# Mutating a minibinder against a DUF192 domain

The binder covered a surface made largely of loops on a DUF192 domain-containing protein from Robiginitomaculaceae. This surface offered exposed backbone, aromatic and aliphatic side chains, and several charged groups.

Target sequence: MKKIIVSFVLAALLGATASAQTSRNDVVDFGAPQPLTITSQSGEHTFMVEEAKTLDQQARGMMFREEMDENSGMIFEFSEPKVATIWMKNTAIPLDILFVRSNGKILKIEHMAQPYKLRSASSEAVVAAVLELKGGRSLELGIQPGDTIKHTFFGNSAP

Starting binder, 64 residues: MSSSSNIMTPEDLALLKKMEEAVASAEGKELSLDAFSPEEIARMPDHILSPEGRKAFAEELKEQ

Modelled complex:
């Protein structure tokens, strides 16, 4: 009773429909982009990333974005580590999807995930975060699995 | 509760699998929505709600 009626009806008709049906018109505030650095054999690469922490932020993600700067991105910070599976639902721009361990190491990269494609990508192992970059950016910069991401979420960036 | 554009819930995975099976039952031609509940349809990507999007999904599956 507590979840079934309210969650279903509001999610299907009002809540989720308002979020899904009106999410293009809704403003979801991710706060100011924050610095994130990826250290690889090719050098250090700095991005300014939006942070998807709350349920509403993670539900919006990159949906309905029409463009993305080469040095921007979005990090999805999980409250509990999990096996993450990704699709490009309602996502109009190609993305590189980086699956990240709790210590900031990149586990796996799905390169150039195509707009609207529903073929899923899985981390296959437990991860703490997902980082989304502009599609093709990882290859352009030589970012690879095993490279380390520095960001406050991982506790590995100096103040 | 909608999943993010990229992060799938267990319900999303089950829905995607059911959509794939529906296309296979139609010999790969298209996705019919007849076997889906209103709740399931509400969770589908926006483009699946058009005939063109459903055909594109069927074409995507051929690339696997």
């Amino acid at each position: 009773m507590k979840k079934i009626i309210v969650s279903f009806v509001l999610a299907a008709l009002l809540g989720a429909t308002a979020s899904a049906q009106t999410s293009r018109n809704d403003v979801v505030d991710f706060g100011a982009p924050q610095p994130l650095t990826i250290t690889s054999q090719s050098g250090e690469h700095t991005f300014m990333v939006e942070e998807a922490k709350t349920l509403d932020q993670q539900a919006r993600g990159m949906m309905f974005r029409e463009e993305m700067d080469e040095n921007s991105g979005m990090i999805f910070e999980f409250s509990e580590p999990k096996v993450a599976t990704i699709w490009m639902k309602n996502t109009a721009i190609p993305l590189d999807i980086l699956f990240v361990r709790s210590n900031g190491k990149i586990l796996k990269i799905e390169h150039m995930a195509q707009p609207y494609k529903l073929r899923s990508a899985s981390s296959e192992a437990v991860v703490a975060a997902v980082l989304e970059l502009k599609g093709g950016r990882s290859l352009e910069l030589g970012i690879q699995p095993g490279d380390t991401i520095k960001h406050t979420f991982f506790g590995n960036s100096a103040p | 509760m909608s999943s993010s554009s990229n992060i799938m819930t267990p319900e999303d995975l089950a829905l995607l699998k059911k959509m794939e099976e529906a296309v296979a039952s139609a010999e790969g031609k298209e996705l019919s929505l007849d076997a889906f509940s209103p709740e399931e349809i509400a969770r589908m990507p926006d483009h699946i709600l058009s005939p063109e999007g459903r055909k594109a999904f069927a074409e995507e599956l051929k690339e696997q």

The binder's N-terminal loop ran along target Thr85, Ile86 and Trp87, while its later loops and third helix gathered around target Leu118. All structures and binding effects here were computed, not measured in a laboratory. Each mutant was compared with the parent sequence, meaning the best design up to that point.

## 1. Asparagine in place of Glu63

Glu63, in the binder's third helix, formed a salt bridge with target Lys117. The predicted verdict on the asparagine mutant was an equivalent binder, and the parent stayed. Asn63 made no lasting target contact, suggesting that the salt bridge contributed little.

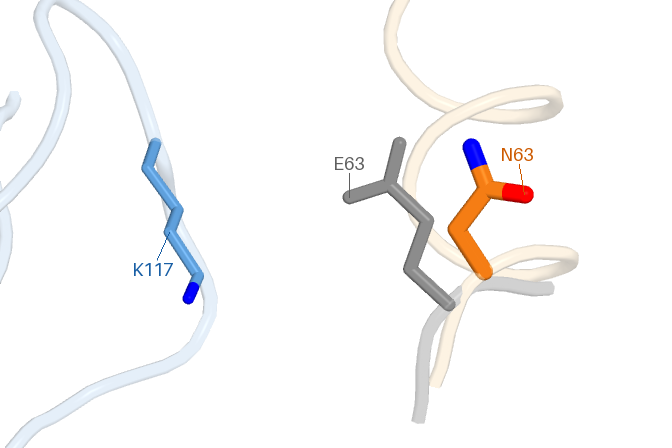
Asparagine in place of binder Glu63 near target Lys117, with the old side chain gray, the new one orange and the target blue. Only one of the repeated predictions is pictured each time, with dashes for its possible hydrogen bonds; some don't hold up in repeat predictions, and the text doesn't count them.

## 2. Asparagine in place of Asp46

Binder loop residue Asp46 lay against target Asn90 and hydrogen-bonded to it through its backbone. With asparagine there, predicted affinity held steady, and the parent was kept. Both contacts survived, so neither seemed to need the negative charge.

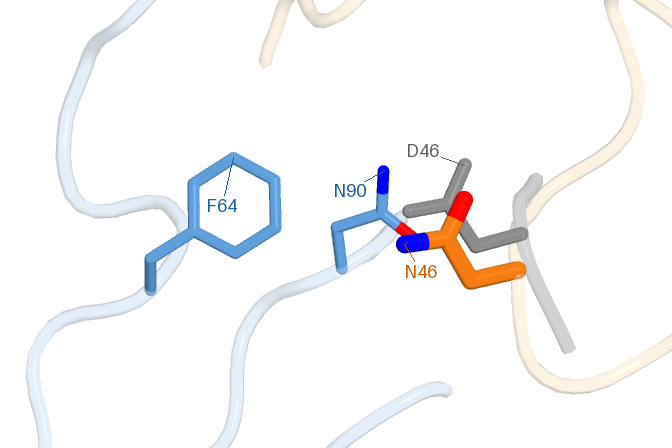
Asparagine in place of binder Asp46, with target Phe64 and Asn90.

## 3. Threonine in place of Met8

Met8, in the binder's N-terminal loop, paired its backbone with target Thr85 and rested on Thr85, Ile86 and Trp87. The modelled interaction suffered with threonine, which was dropped. The mutant could not be placed reliably on the target. A short, branched side chain probably could not cover the surface that methionine did.

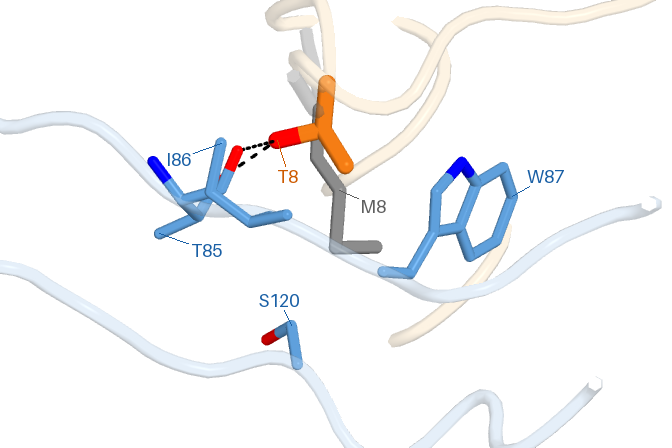
Threonine in place of binder Met8, with target Thr85, Ile86, Trp87 and Ser120.

## 4. Phenylalanine in place of Ser5, glycine in place of Ile7

In the same binder loop, Ser5 only grazed the target, while Ile7 nestled against target Phe76, Phe78 and Ile86. The double mutant was predicted to be an impaired binder and was set aside. Its position on the target was uncertain. Losing a hydrophobic anchor was a plausible cause, but the two mutations could not be separated.

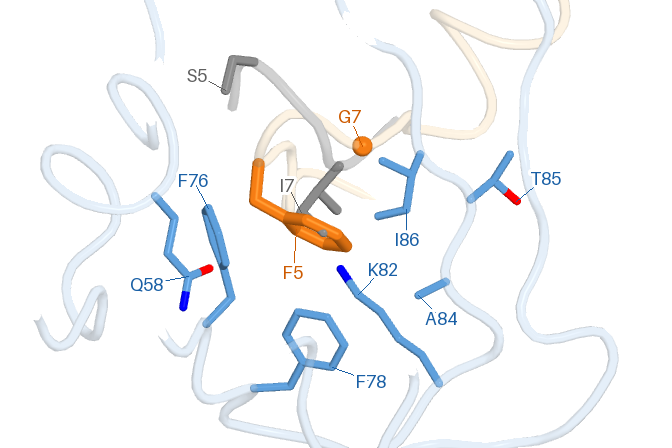
Phenylalanine and glycine in place of binder Ser5 and Ile7, overlaid on the earlier pose near target Phe76, Phe78 and Ile86.

## 5. Leucine in place of Met44

Binder loop residue Met44 brushed target Lys89. Leucine left the computed affinity about level, and the parent remained. Leu44 touched Lys89 just as lightly, consistent with a conservative exchange at the interface's edge.

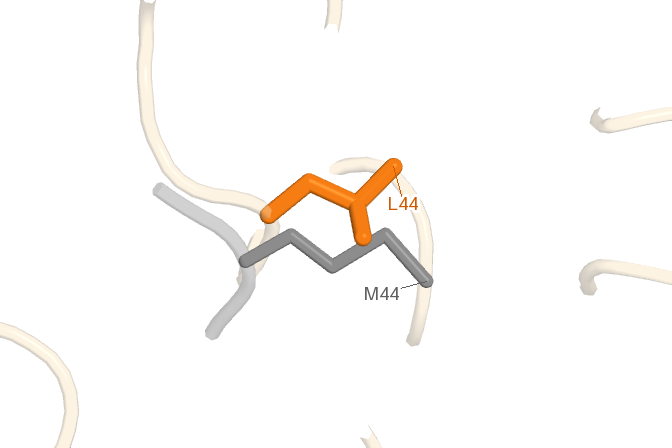
Leucine in place of binder Met44, with no target residue near enough to draw.

## 6. Methionine in place of Ile48, lysine in place of Glu63

Binder loop residue Ile48 leaned on target Leu118, and binder Glu63 paired with target Lys117. The predicted interaction was essentially unaffected, and neither mutation was kept. Neither new residue held a target contact, although binder Ser5 gained a backbone hydrogen bond with target Gln58. Again the salt bridge looked dispensable.

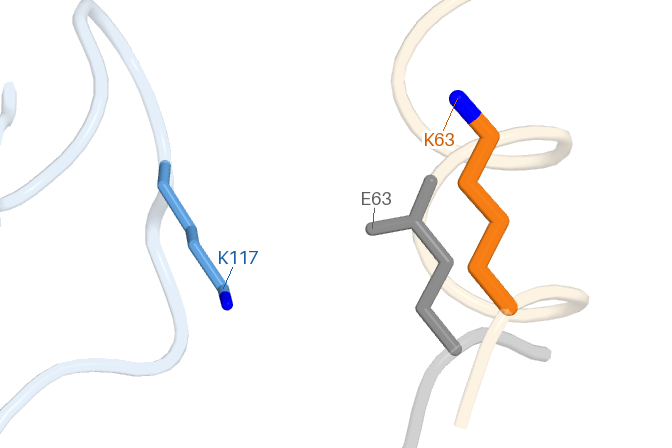
Lysine in place of binder Glu63, with target Lys117.

## 7. Arginine in place of Asn6

Asn6, in the binder's N-terminal loop, hydrogen-bonded to the backbone of target Trp87. The predicted verdict was an improved binder, and this mutant became the parent sequence. Arg6 kept those bonds and added backbone pairing with target Ala59, packing against Met63 and a salt bridge with Glu132. Its length and positive charge probably let it reach an acidic partner unavailable to asparagine.

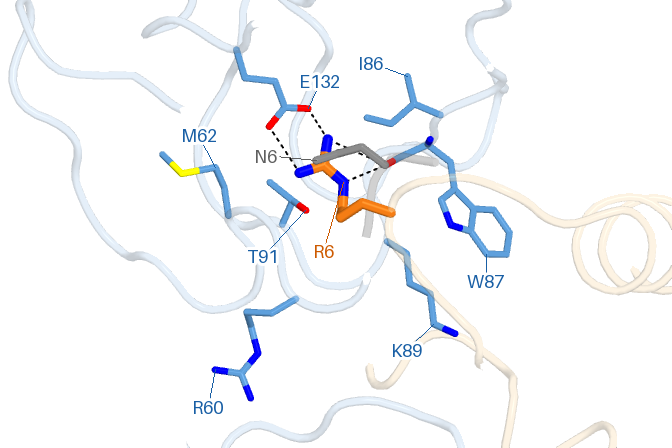
Arginine in place of binder Asn6, with target residues including Trp87 and Glu132.

## 8. Tyrosine in place of Phe57

Phe57, in the binder's third helix, pressed against target Leu118. With tyrosine, predicted affinity fell sharply, and the mutation was discarded. No dependable binding arrangement emerged. The added hydroxyl may have been hard to accommodate in a close, nonpolar environment.

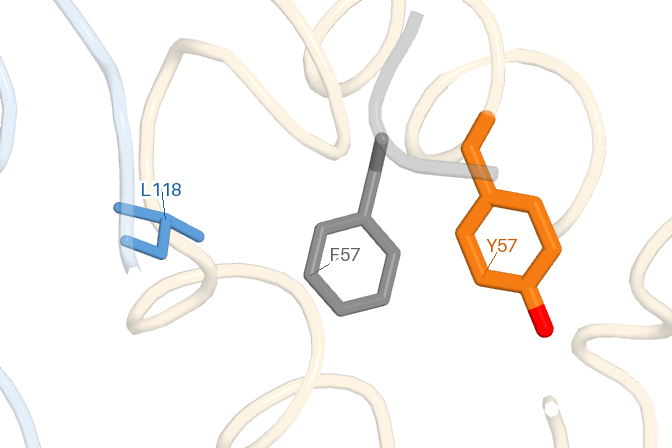
Tyrosine in place of binder Phe57, overlaid on the earlier pose beside target Leu118.

## 9. Serine in place of Arg6

Binder Arg6 linked target Ala59, Met63, Trp87 and Glu132. The computed interaction suffered with serine, so arginine stayed. Ser6 retained only the backbone pairing with Trp87, and the binder shifted on the target. This supported the idea that arginine's reach and charge helped position the loop.

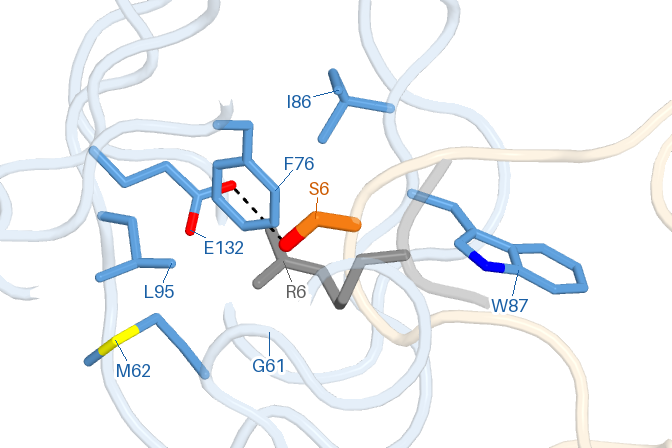
Serine in place of binder Arg6, with target residues including Trp87 and Glu132.

## 10. Arginine in place of Met8

In the current parent, binder Met8 touched target Ser120 as well as Thr85, Ile86 and Trp87. The arginine mutant was predicted to be a weaker binder and was not retained. Arg8 hydrogen-bonded to Ser120 but left Ile86, and binder Ile7 and His47 lost contact with target Phe76 and Leu118, respectively. The polar bond apparently did not repay the lost packing.

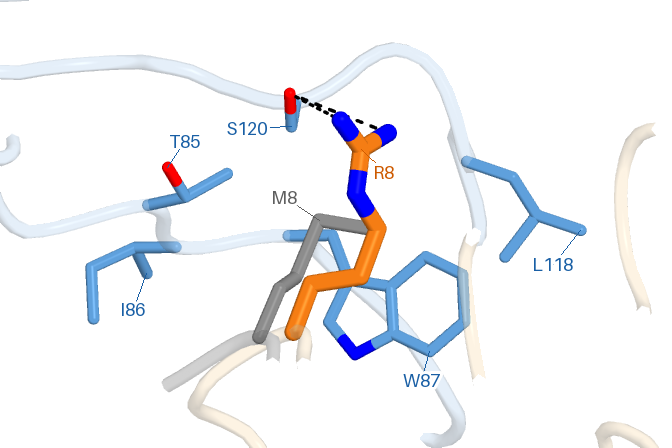
Arginine in place of binder Met8, with target Thr85, Ile86, Trp87, Leu118 and Ser120.

## 11. Alanine in place of Ile7

Binder Ile7 sat against target Phe76, Phe78 and Ile86. Alanine lowered the predicted affinity, and the parent stood. Ala7 reached neither aromatic ring and only skimmed Ile86. As the earlier glycine-containing mutant had suggested, this patch seemed to need a substantial hydrophobic side chain.

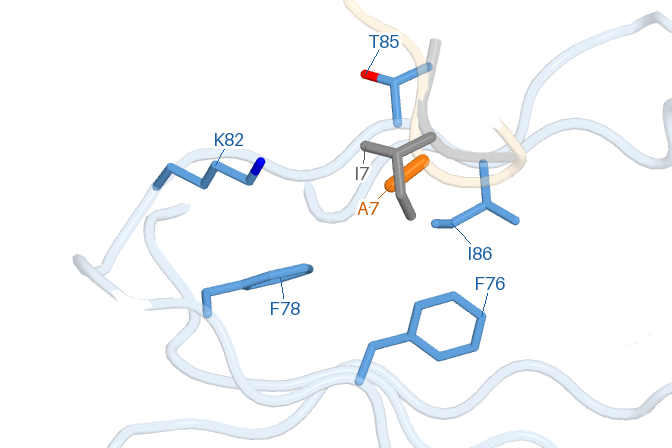
Alanine in place of binder Ile7, with target residues including Phe76, Phe78 and Ile86.

## 12. Lysine in place of both Leu13 and Ser50

Leu13, in the binder's first helix, now made only glancing contact with target Thr85 and Ser120, and binder loop residue Ser50 had no regular target partner. The predicted interaction benefited greatly, and both mutations entered the parent sequence. Lys13 lay against Thr85 and hydrogen-bonded to it, while Lys50 made no steady contact. Lysine's long chain and polar tip may have suited threonine, but neither mutation was tested alone, so the credit stayed with the pair.

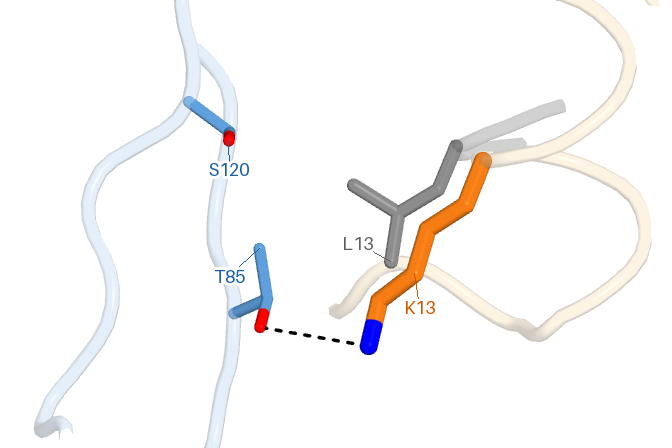
Lysine in place of binder Leu13, with target Thr85 and Ser120.

## 13. Glycine in place of Ser5

Binder Ser5 by now rested on target Ala59 and hydrogen-bonded through its backbone to Trp87. The computed verdict was a greatly improved binder, which became the parent. Gly5 kept the Trp87 bond but not the Ala59 contact. Elsewhere, the backbones of binder Ser4 and Met44 bonded to target Ala20 and Gln21, respectively, and binder Pro45 settled against Trp87. Glycine's small size and flexibility may have allowed a closer fit.

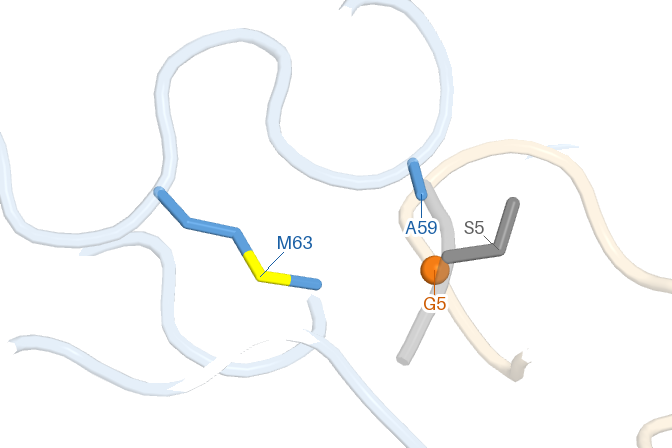
Glycine in place of binder Ser5 near target Ala59 and Met63, with the old binder overlaid on the new pose.

## 14. Glutamate in place of Arg6

Binder Arg6 held its salt bridge with target Glu132, bonded to Ala59 and Trp87, and lay against Met63 and Ile86. Predicted affinity fell with glutamate, and arginine was retained. Glu6 kept backbone pairing with Trp87 and found hydrogen bonds to target Met62 and Thr91, but brought a negative charge close to Glu132. Trading attraction for repulsion probably outweighed the new bonds.

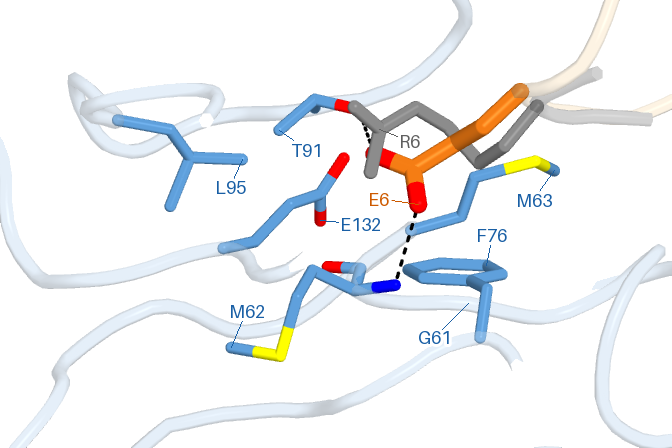
Glutamate in place of binder Arg6, with target residues including Met62, Thr91 and Glu132.

## 15. Phenylalanine in place of Met8

Binder Met8 still lay along target Thr85, Ile86 and Trp87. The modelled interaction suffered badly with phenylalanine, which was rejected. Phe8 preserved those contacts and added Ser120, but binder Lys13 lost target Thr85 and binder Leu16 lost Trp87. The rigid ring may have displaced the first helix. Together with threonine and arginine, it suggested that the site preferred a long, flexible, nonpolar chain.

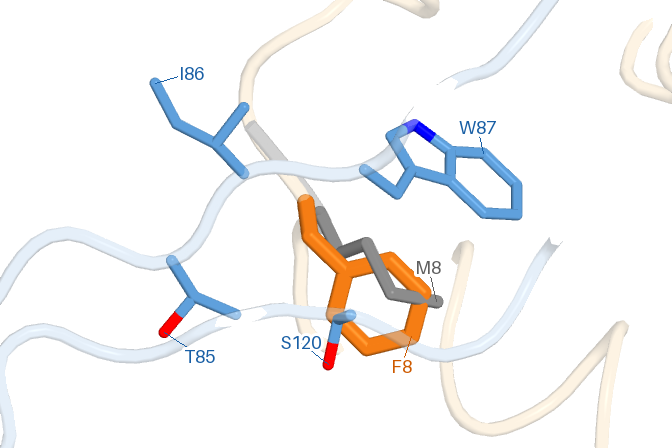
Phenylalanine in place of binder Met8 near target Thr85, Ile86, Trp87 and Ser120, with the old binder overlaid on the new pose.

## 16. Tyrosine in place of Glu39

Glu39, in the binder's second helix, had no persistent target contact. The tyrosine mutant was predicted to be an equivalent binder, leaving the parent unchanged. Tyr39 found no steady partner either, as expected outside the main interface.

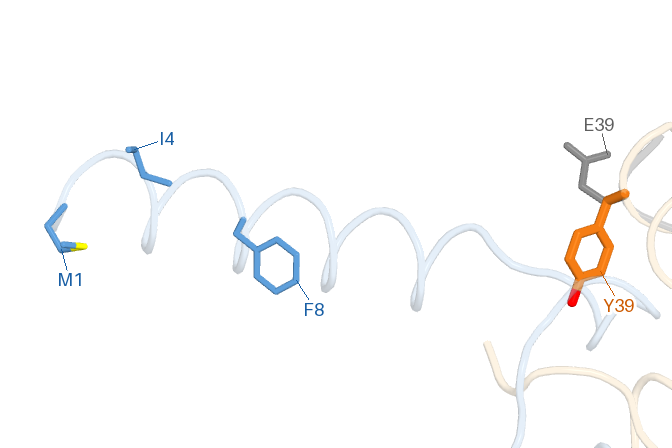
Tyrosine in place of binder Glu39, with target Met1, Ile4 and Phe8.

## 17. Serine in place of Glu60

Glu60, in the binder's third helix, lay against target Lys117 and hydrogen-bonded to the backbone of Leu118 and Arg119. Computed affinity dropped with serine, so glutamate stayed. Ser60 held none of these contacts, and binder Pro45 left target Trp87. Serine was probably too short to reach the backbone that the carboxylate had gripped.

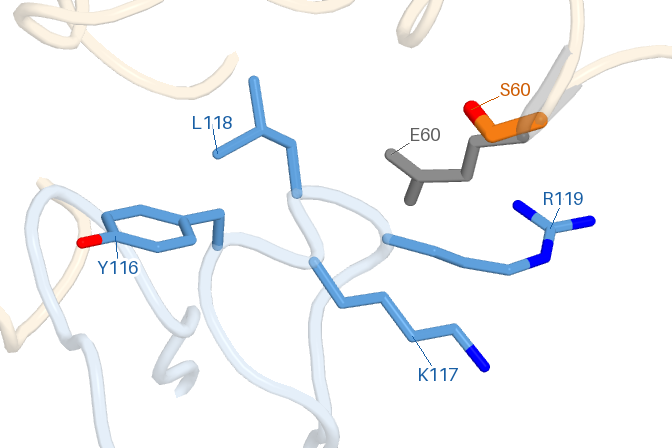
Serine in place of binder Glu60, with target Tyr116, Lys117, Leu118 and Arg119.

## 18. Histidine in place of Met44

The backbone of binder Met44 now hydrogen-bonded to target Gln21. The predicted interaction suffered severely with histidine, and the parent was kept. His44 lay against target Trp87 and Lys89 instead. Binder Ser4 and Ala42 lost their bonds to target Ala20 and Gln21, and binder Ile48 left Leu118. Leucine had been tolerated in an earlier parent, so the polar ring may have disturbed the loop in a way an aliphatic chain did not.

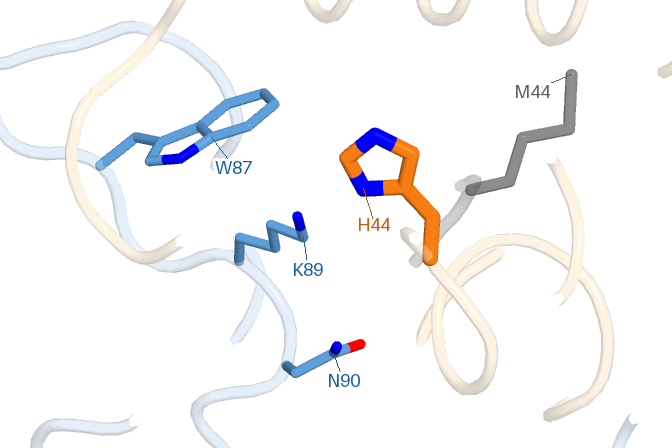
Histidine in place of binder Met44, with target Trp87, Lys89 and Asn90.

## What the predictions favored

The best design was mutant 13, with glycine in place of Ser5, arginine in place of Asn6, and lysine in place of Leu13 and Ser50. It was predicted to bind far better than the starting design, with a confidently modelled interface.

Final binder: MSSSGRIMTPEDKALLKKMEEAVASAEGKELSLDAFSPEEIARMPDHILKPEGRKAFAEELKEQ

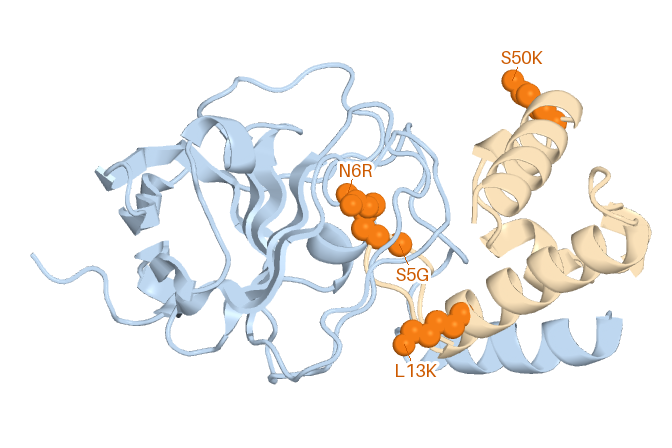
The final complex, with the target pale blue, the binder pale orange and side chains differing from the start as orange spheres.

The predictions favored a binder whose N-terminal loop paired its backbone with target Thr85 and Trp87. That loop did best with glycine at position 5, arginine at 6 reaching target Glu132, isoleucine at 7 against target Phe76, Phe78 and Ile86, and methionine at 8. The lysines at binder positions 13 and 50 were favored as a pair. Around target Leu118, the binder was best served by phenylalanine at 57 and a backbone-binding glutamate at 60.

Binder positions 39, 46, 48 and 63 tolerated the replacements tried. The predictions argued against a short or acidic residue at 6, a small one at 7, a short, charged or aromatic one at 8, histidine at 44, tyrosine at 57 and serine at 60.